# Substitutions in a minibinder against a cytochrome c oxidase subunit

The target is a subunit of cytochrome c oxidase, the terminal enzyme of the respiratory chain, from a flowering plant (Pentapetalae).

Target sequence, possibly a single domain: MDEIELKTAPADFRFPTTNQTRHCFTRYIEFHRCLTAKGEESGECERFAKYYRALCPGEWVDKWNEQRENGTFPGPL

The binder is a helical miniprotein of 74 residues.

Starting sequence: SKEARERRSIEFMVGEAAAAVRAYRRNPGVSLYDLEIDLALIQMLMIMAAKSPALQRQLRRMRRQVQALIRAKQ

Predicted structure:
């Protein structure tokens, strides 16, 4: 599956109005959970990285990576 | 300015997080997984908005609301 989505379903109550922030953040978490489960060398997780890179502004990702590096990132990783 | 752009970006994220919380409060079918993601997002935003007392107050209110929803499902 090379394409994550064309768009969410119109009545997806989890993302009621193309919530870029929550959608992007969710994909970022999914990528890092994949790395934990499958290892960084598997390559299997790279499709999740394509998802969040398509959705997330680079500045957001840079700050989140900094938080992870510093041990302050609150996400379920 | 760069600082102004960053502040507007943080405000945008907080606004979207608030919209998600409002939607979850109306939708009893929201999962614990989705609520935990939103809680983490709020906490991440609190770190990013450390120098804004107004955003901190809003984010703390949102965190309480999400925590209450989580408790109701446990």

The site spans two helical stretches of the target, Q20 to R33 and E59 to Q67, with the loop residues T18, N19 and T72 to P76. It mixes aromatic side chains (F25, W60, W64) with polar and charged ones, and the binder faces it with helices 1 and 2. All structures and binding effects here are computed, and only experiments could confirm them. Substitutions always refer to the binder, and each variant is built on and compared with the incumbent, the best design so far.

1. D38N/L41F, both in helix 2, is expected to be a weaker binder than the starting design. Binder L41 originally rests against target T21 and F25, while D38 only grazes target R22. The variant cannot be placed reliably, so its contacts are unknown. A rigid phenyl ring may crowd the leucine's space, but the two substitutions are not separated. The starting design remains the incumbent.

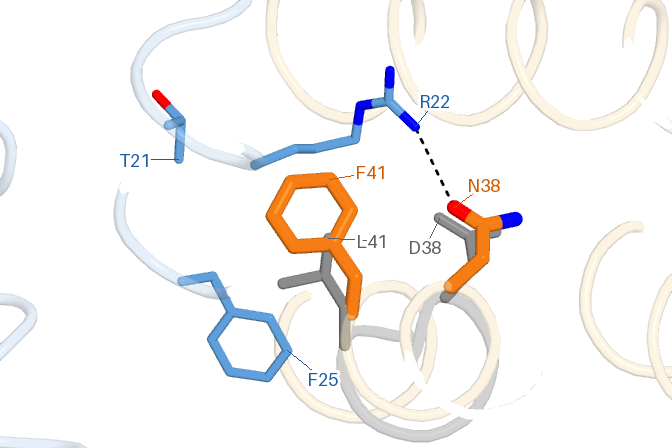
L41F and D38N, with old side chains in gray, new ones in orange, and target T21, R22 and F25 in blue. The close-ups each come from a single predicted structure, whose polar contacts are dashed; the description keeps to bonds found in a majority of the models.

2. K2P/S9Q/A20D/A40M is expected to be a stronger binder. In helix 2, A40 touched target F25, and the longer methionine also reaches I29, plausibly burying more hydrophobic surface. In helix 1, D20 hydrogen bonds to target N19, which alanine hardly reached, and position 9 switches its hydrogen bond from target W60 to E59. Position 2 stays off the interface. No single substitution can take the credit, and all four pass into the new incumbent.

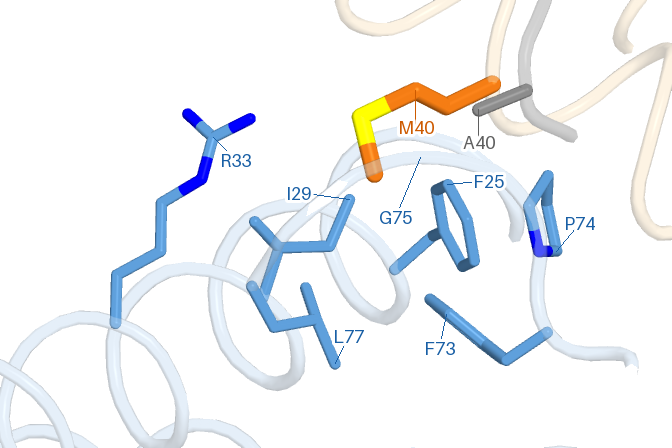
A40M beside target F25, I29 and the loop around P74.

3. M13K/E16Q, in helix 1, is expected to be a far weaker binder. M13 lies against target T21 and W60, and E16 hydrogen bonds to target N19 and to both the backbone and side chain of T21. No dependable pose emerges for the variant. Putting a charge in the methionine's place could be costly, as could neutralizing a carboxylate well suited to accepting hydrogen bonds.

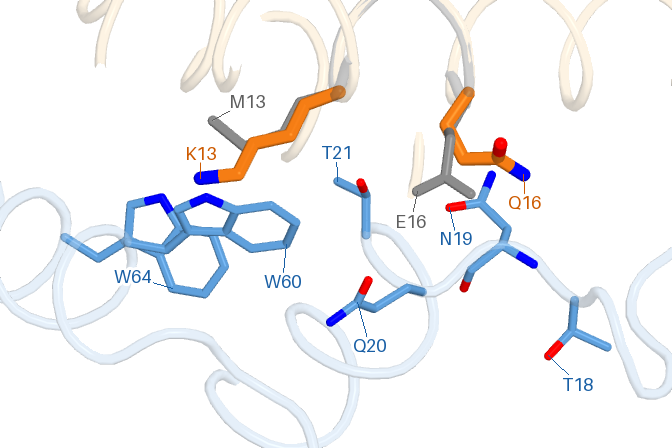
E16Q and M13K laid onto the earlier design's pose, near target N19, T21 and W60.

4. With R5E/Q9E/F12R/L41M, the design is expected to be a much weaker binder. Reversing the charge at position 5 removes a salt bridge to target E59, and R12 gives up the phenylalanine's contact with target W60. Binder E9 does engage W60, and M41 keeps target T21 and F25 while adding R22. The losses along helix 1, where E16 also loosens, probably outweigh these gains.

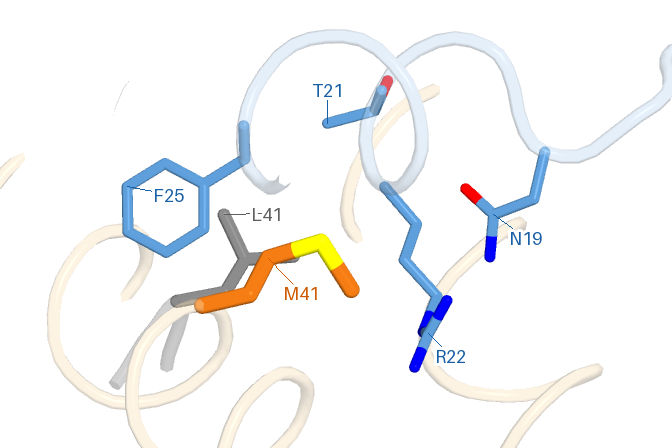
L41M among target N19, T21, R22 and F25.

5. M44S/Q56R is expected to be a far stronger binder. In helix 2, M44 lay against target F25, W64 and P74. Serine keeps the P74 contact and hydrogen bonds to target W64 and Q67, while binder M40 gains target P74 and binder M48 gains W64. A small polar residue may satisfy these groups while letting the helix settle closer. Position 56, in helix 3, has no lasting contact before or after, making S44 the likelier cause, though it is not tested alone. Both substitutions are carried forward.

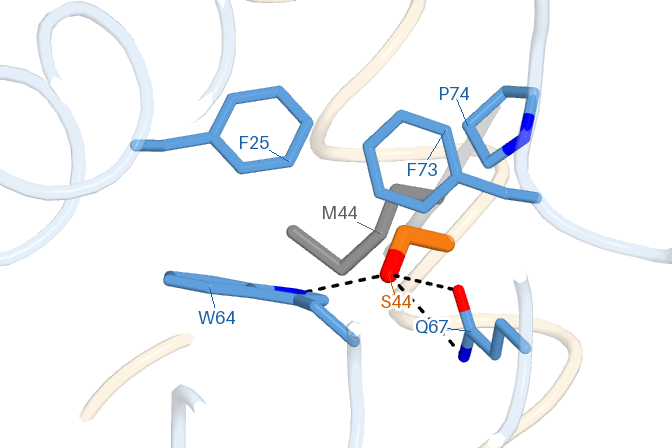
M44S with target F25, W64, Q67 and P74.

6. F12L/M13Q/E16L/R26N is expected to be a far weaker binder than this new incumbent. L12 loses target W60, and L16, whose side chain cannot hydrogen bond, abandons target N19 and T21. Binder Q13 retains the methionine's neighbors and hydrogen bonds to target T21, while position 26 remains uninvolved. The whole pose shifts, suggesting that this face of helix 1 helps to position the binder.

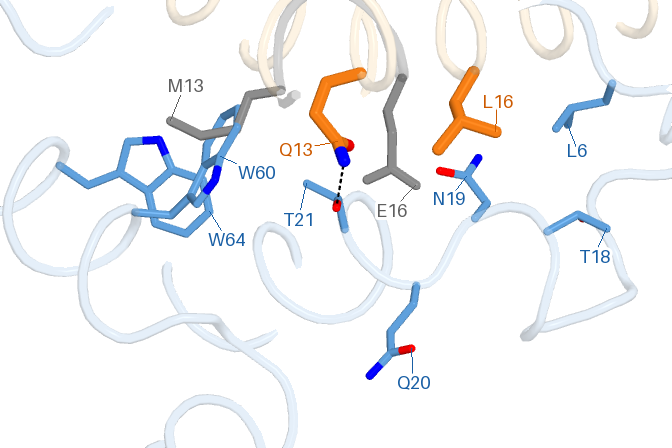
E16L and M13Q near target T18, N19, T21 and W60.

7. The pair M13G/S44N is expected to give a much weaker binder. N44 still hydrogen bonds to target W64 and Q67, although it is bulkier than serine. G13 loses target W60 and scarcely reaches T21, and neighboring binder F12 also comes off W60. Glycine removes a hydrophobic side chain and tends to destabilize helices, so it is the more obvious suspect, but asparagine is not cleared.

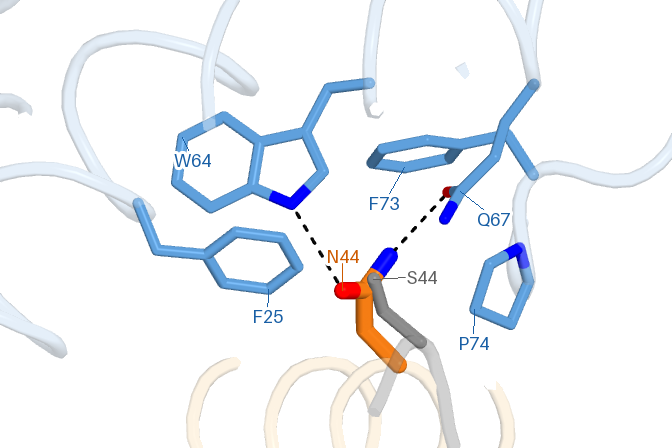
S44N facing target F25, W64, Q67 and P74.

8. E16R/D38Q is expected to be a far weaker binder. R16 still leans on target T21 but makes none of the glutamate's hydrogen bonds. Arginine's side chain is a donor, so it is probably a poor substitute for an acceptor here. In helix 2, the incumbent's D38 forms a salt bridge with target R22, which neutral Q38 only brushes. Either loss could contribute.

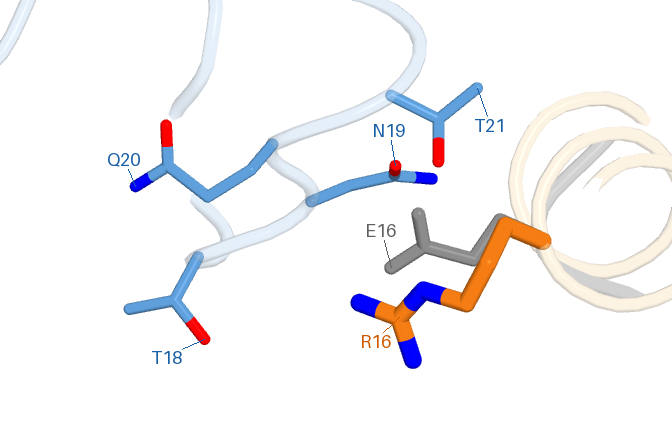
E16R alongside target T18, N19, Q20 and T21.

9. F12Y/D38M/L41R/Q43E yields what is expected to be a much weaker binder. Y12 keeps target W60 and E43 keeps target P74, but M38 loses the salt bridge to target R22. Binder R41 occupies the leucine's place on target T21 and F25 and also meets R22, bringing like charges together. That may disturb the neighborhood, since binder M13 and E16 both lose contacts with target T21.

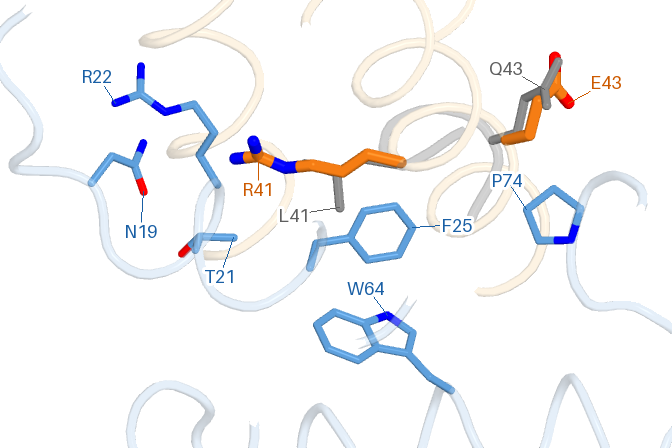
L41R and Q43E with target T21, R22, F25 and P74.

10. N27D/D38S is expected to bind about as well as the incumbent, which is retained. Position 27 sits in a loop with no persistent target contact either way. S38 gives up the salt bridge to target R22 at no evident cost, perhaps because binder D20 and D34 also pair with that arginine. This points suspicion toward the substitutions that accompanied changes to D38 in variants 1, 8 and 9.

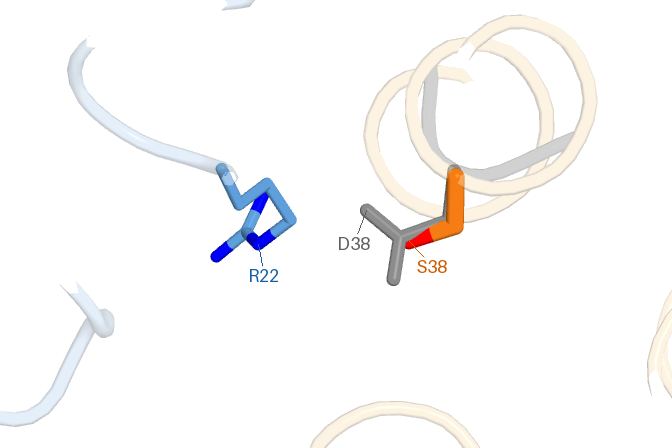
D38S next to target R22.

11. F12Y/D20N/Y33F/M48Q is expected to be a far weaker binder. N20 preserves the hydrogen bond to target N19 but cannot form a salt bridge with R22. Binder Q48 keeps target K63 and loses W64. Y12 stays on target W60, and F33 settles against target T26. The lost charge and lost hydrophobic contact are both plausible causes, and a cost from the tyrosine hydroxyl cannot be excluded.

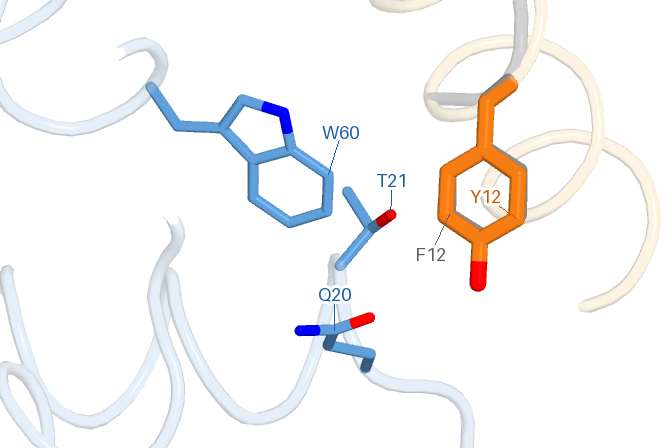
F12Y near target Q20, T21 and W60.

12. With E16Y/D20S, a much weaker binder is expected. Y16 lies against target F13, T18 and T21, but the glutamate's hydrogen bonds disappear. The short, neutral S20 loses both the hydrogen bond to target N19 and the salt bridge to R22. Added aromatic contact apparently cannot replace these polar interactions.

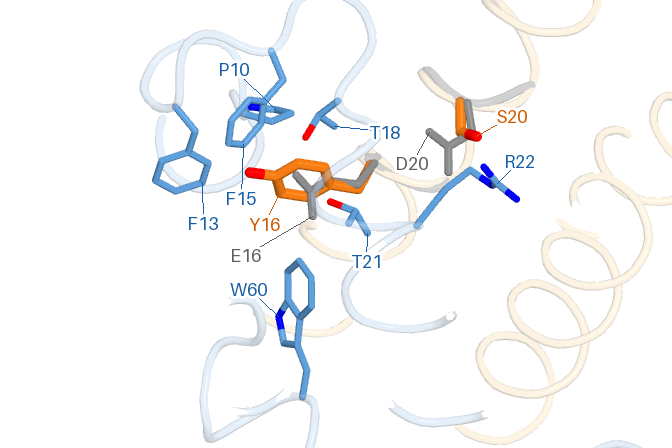
E16Y and D20S, with the old binder laid onto the new pose, near target F13, T18, T21 and R22.

13. F12W/Y24F/D34S/I37L is expected to be a far weaker binder. W12 remains on target W60, while the other substitutions all withdraw from target R22. F24 lacks the hydroxyl that bonded to it and meets target F15 instead, S34 loses the salt bridge, and L37 moves to target T26. Stripping several partners from this arginine at once may explain the drop.

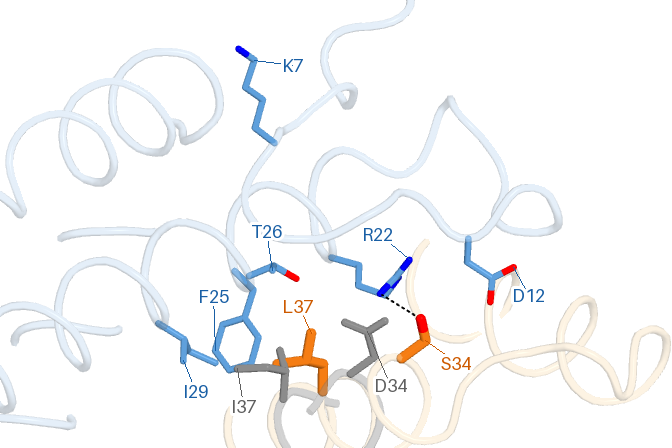
I37L and D34S with target R22, F25, T26 and I29.

14. F12A/M40E is expected to make a much weaker binder. Alanine is too short to reach target W60. Binder E40 keeps target F25 and gains a salt bridge to R33, but surrenders the methionine's contacts with I29, P74 and G75. An exposed ion pair seems poor compensation for losing nonpolar contact on both binder helices.

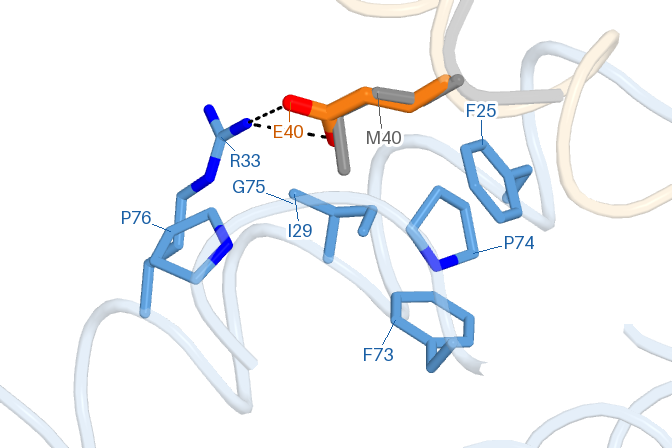
M40E among target F25, I29, R33, P74 and G75.

15. E16R/D34E is expected to be a far weaker binder. As in variant 8, R16 touches target T21 without hydrogen bonding. E34 keeps its negative charge yet loses the salt bridge to target R22, so side-chain length may matter too. The recurring loss at position 16 strengthens the case for glutamate, although it is not isolated here.

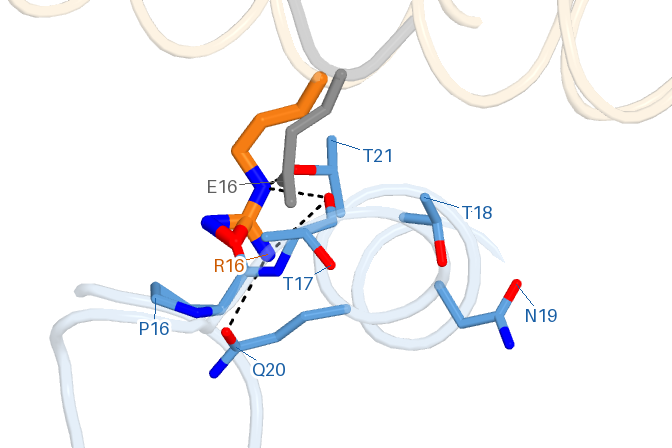
E16R beside the target segment from P16 to T21.

16. The combination E16S/D20L/D34Y/M48W is expected to be a much weaker binder. S16 manages a hydrogen bond to target T21 but loses that residue's backbone and N19. Neither L20 nor Y34 can pair by charge with target R22, and binder W48 trades target W64 for W60 while keeping K63. The thinning of polar contacts is a likely explanation.

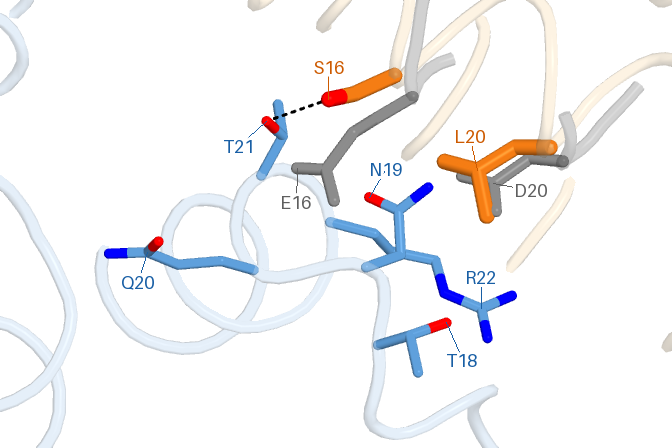
E16S and D20L with target N19, T21 and R22.

17. D20M/D34E is expected to be a weaker binder. M20 rests on target N19 and R22 without the aspartate's hydrogen bond or salt bridge, and E34 has a backbone hydrogen bond to target R22 in place of a salt bridge. The decline is smaller than in variant 15, which shares D34E, suggesting that E16R costs more than D20M.

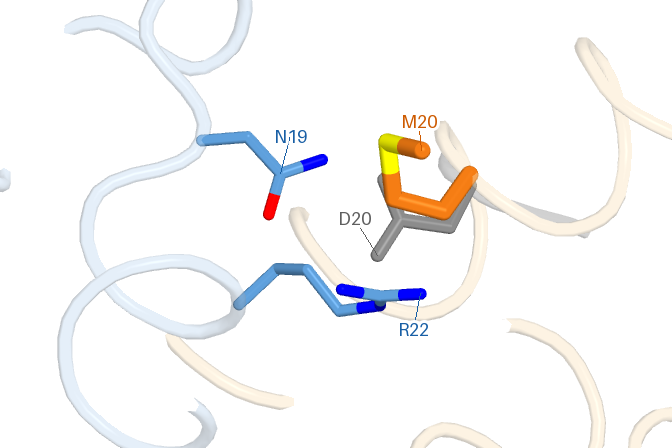
D20M against target N19 and R22.

18. Q9E/D20E/I37L/M40A is expected to produce a weaker binder. E9 puts a negative charge close to target E59, and A40 keeps target F25 and P74 but no longer covers I29 or G75. Binder E20 holds the salt bridge to target R22 while losing N19, and L37 adds target I29. Repulsion, the missing hydrogen bond and reduced burial could each play a part.

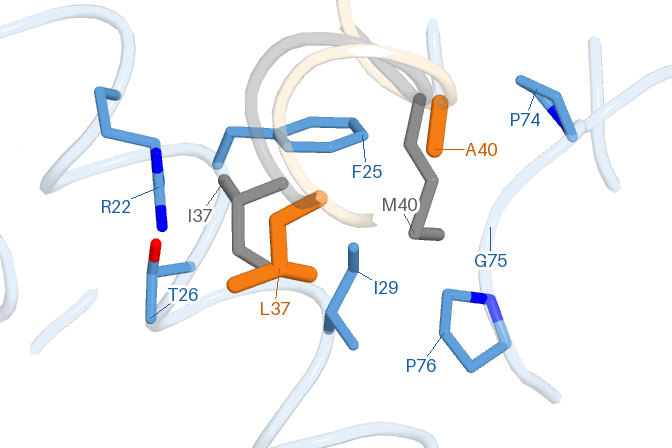
M40A and I37L near target R22, F25, I29 and P74.

19. E6L/I47V is expected to be a far weaker binder. In the incumbent, E6 in helix 1 lies against target K63, and I47 in helix 2 against target Q67 and T72. Leucine removes a charge near the lysine and valine shortens a nonpolar side chain, but the variant has no trustworthy pose, and the old contacts alone do not explain so large a drop.

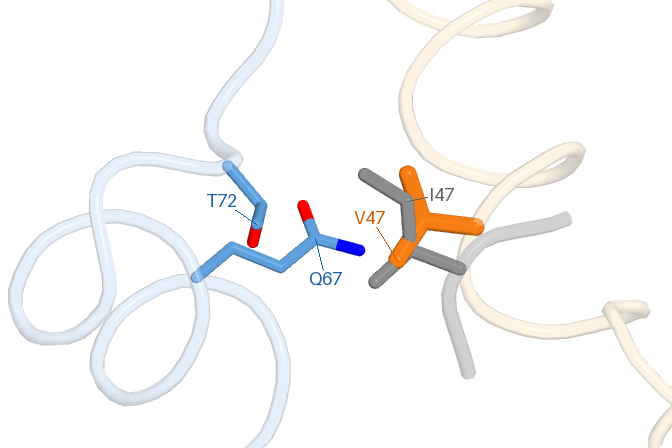
I47V beside target Q67 and T72.

The best design overall is variant 5, which carries K2P/S9Q/A20D/A40M/M44S/Q56R. Its interface is confidently modelled, and it is expected to be a far stronger binder than the starting design.

Final sequence: SPEARERRQIEFMVGEAAADVRAYRRNPGVSLYDLEIDLMLIQSLMIMAAKSPALRRQLRRMRRQVQALIRAKQ

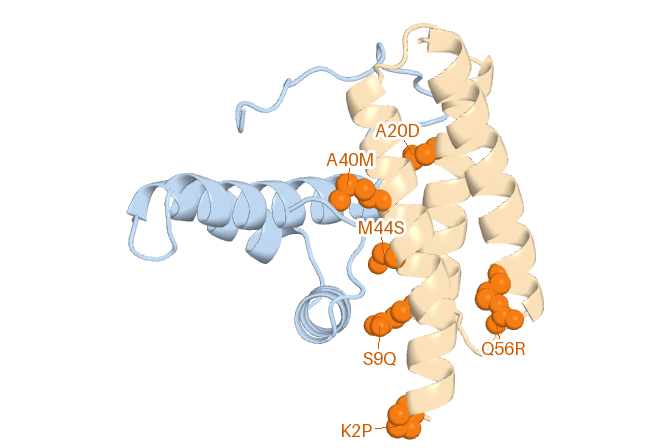
The final complex, with the target in pale blue, the binder in pale orange and side chains that differ from the start as orange spheres.

## What the predictions favor for this target

On binder helix 1, the predictions favor glutamate at 16, hydrogen bonding at target N19 and T21, and hydrophobic F12 and M13 against target W60. Near target E59, they favor a positive residue at 5 and a neutral polar one at 9. Target R22 is best served by short acids at binder positions 20 and 34, supported by Y24 and I37, whereas D38 appears dispensable.

On helix 2, they favor methionine at 40 across target F25, I29 and the P74 loop, leucine at 41 on target T21 and F25, and a small hydroxyl side chain at 44 for target W64 and Q67. Nonpolar I47 and M48 complete that face of the binder.

The changes to avoid are replacing E16, shrinking or charging the hydrophobic positions 12, 13, 40 and 41, removing several partners of target R22 together, and placing acids beside target E59. Because every variant combines substitutions, these preferences for individual positions remain inferences.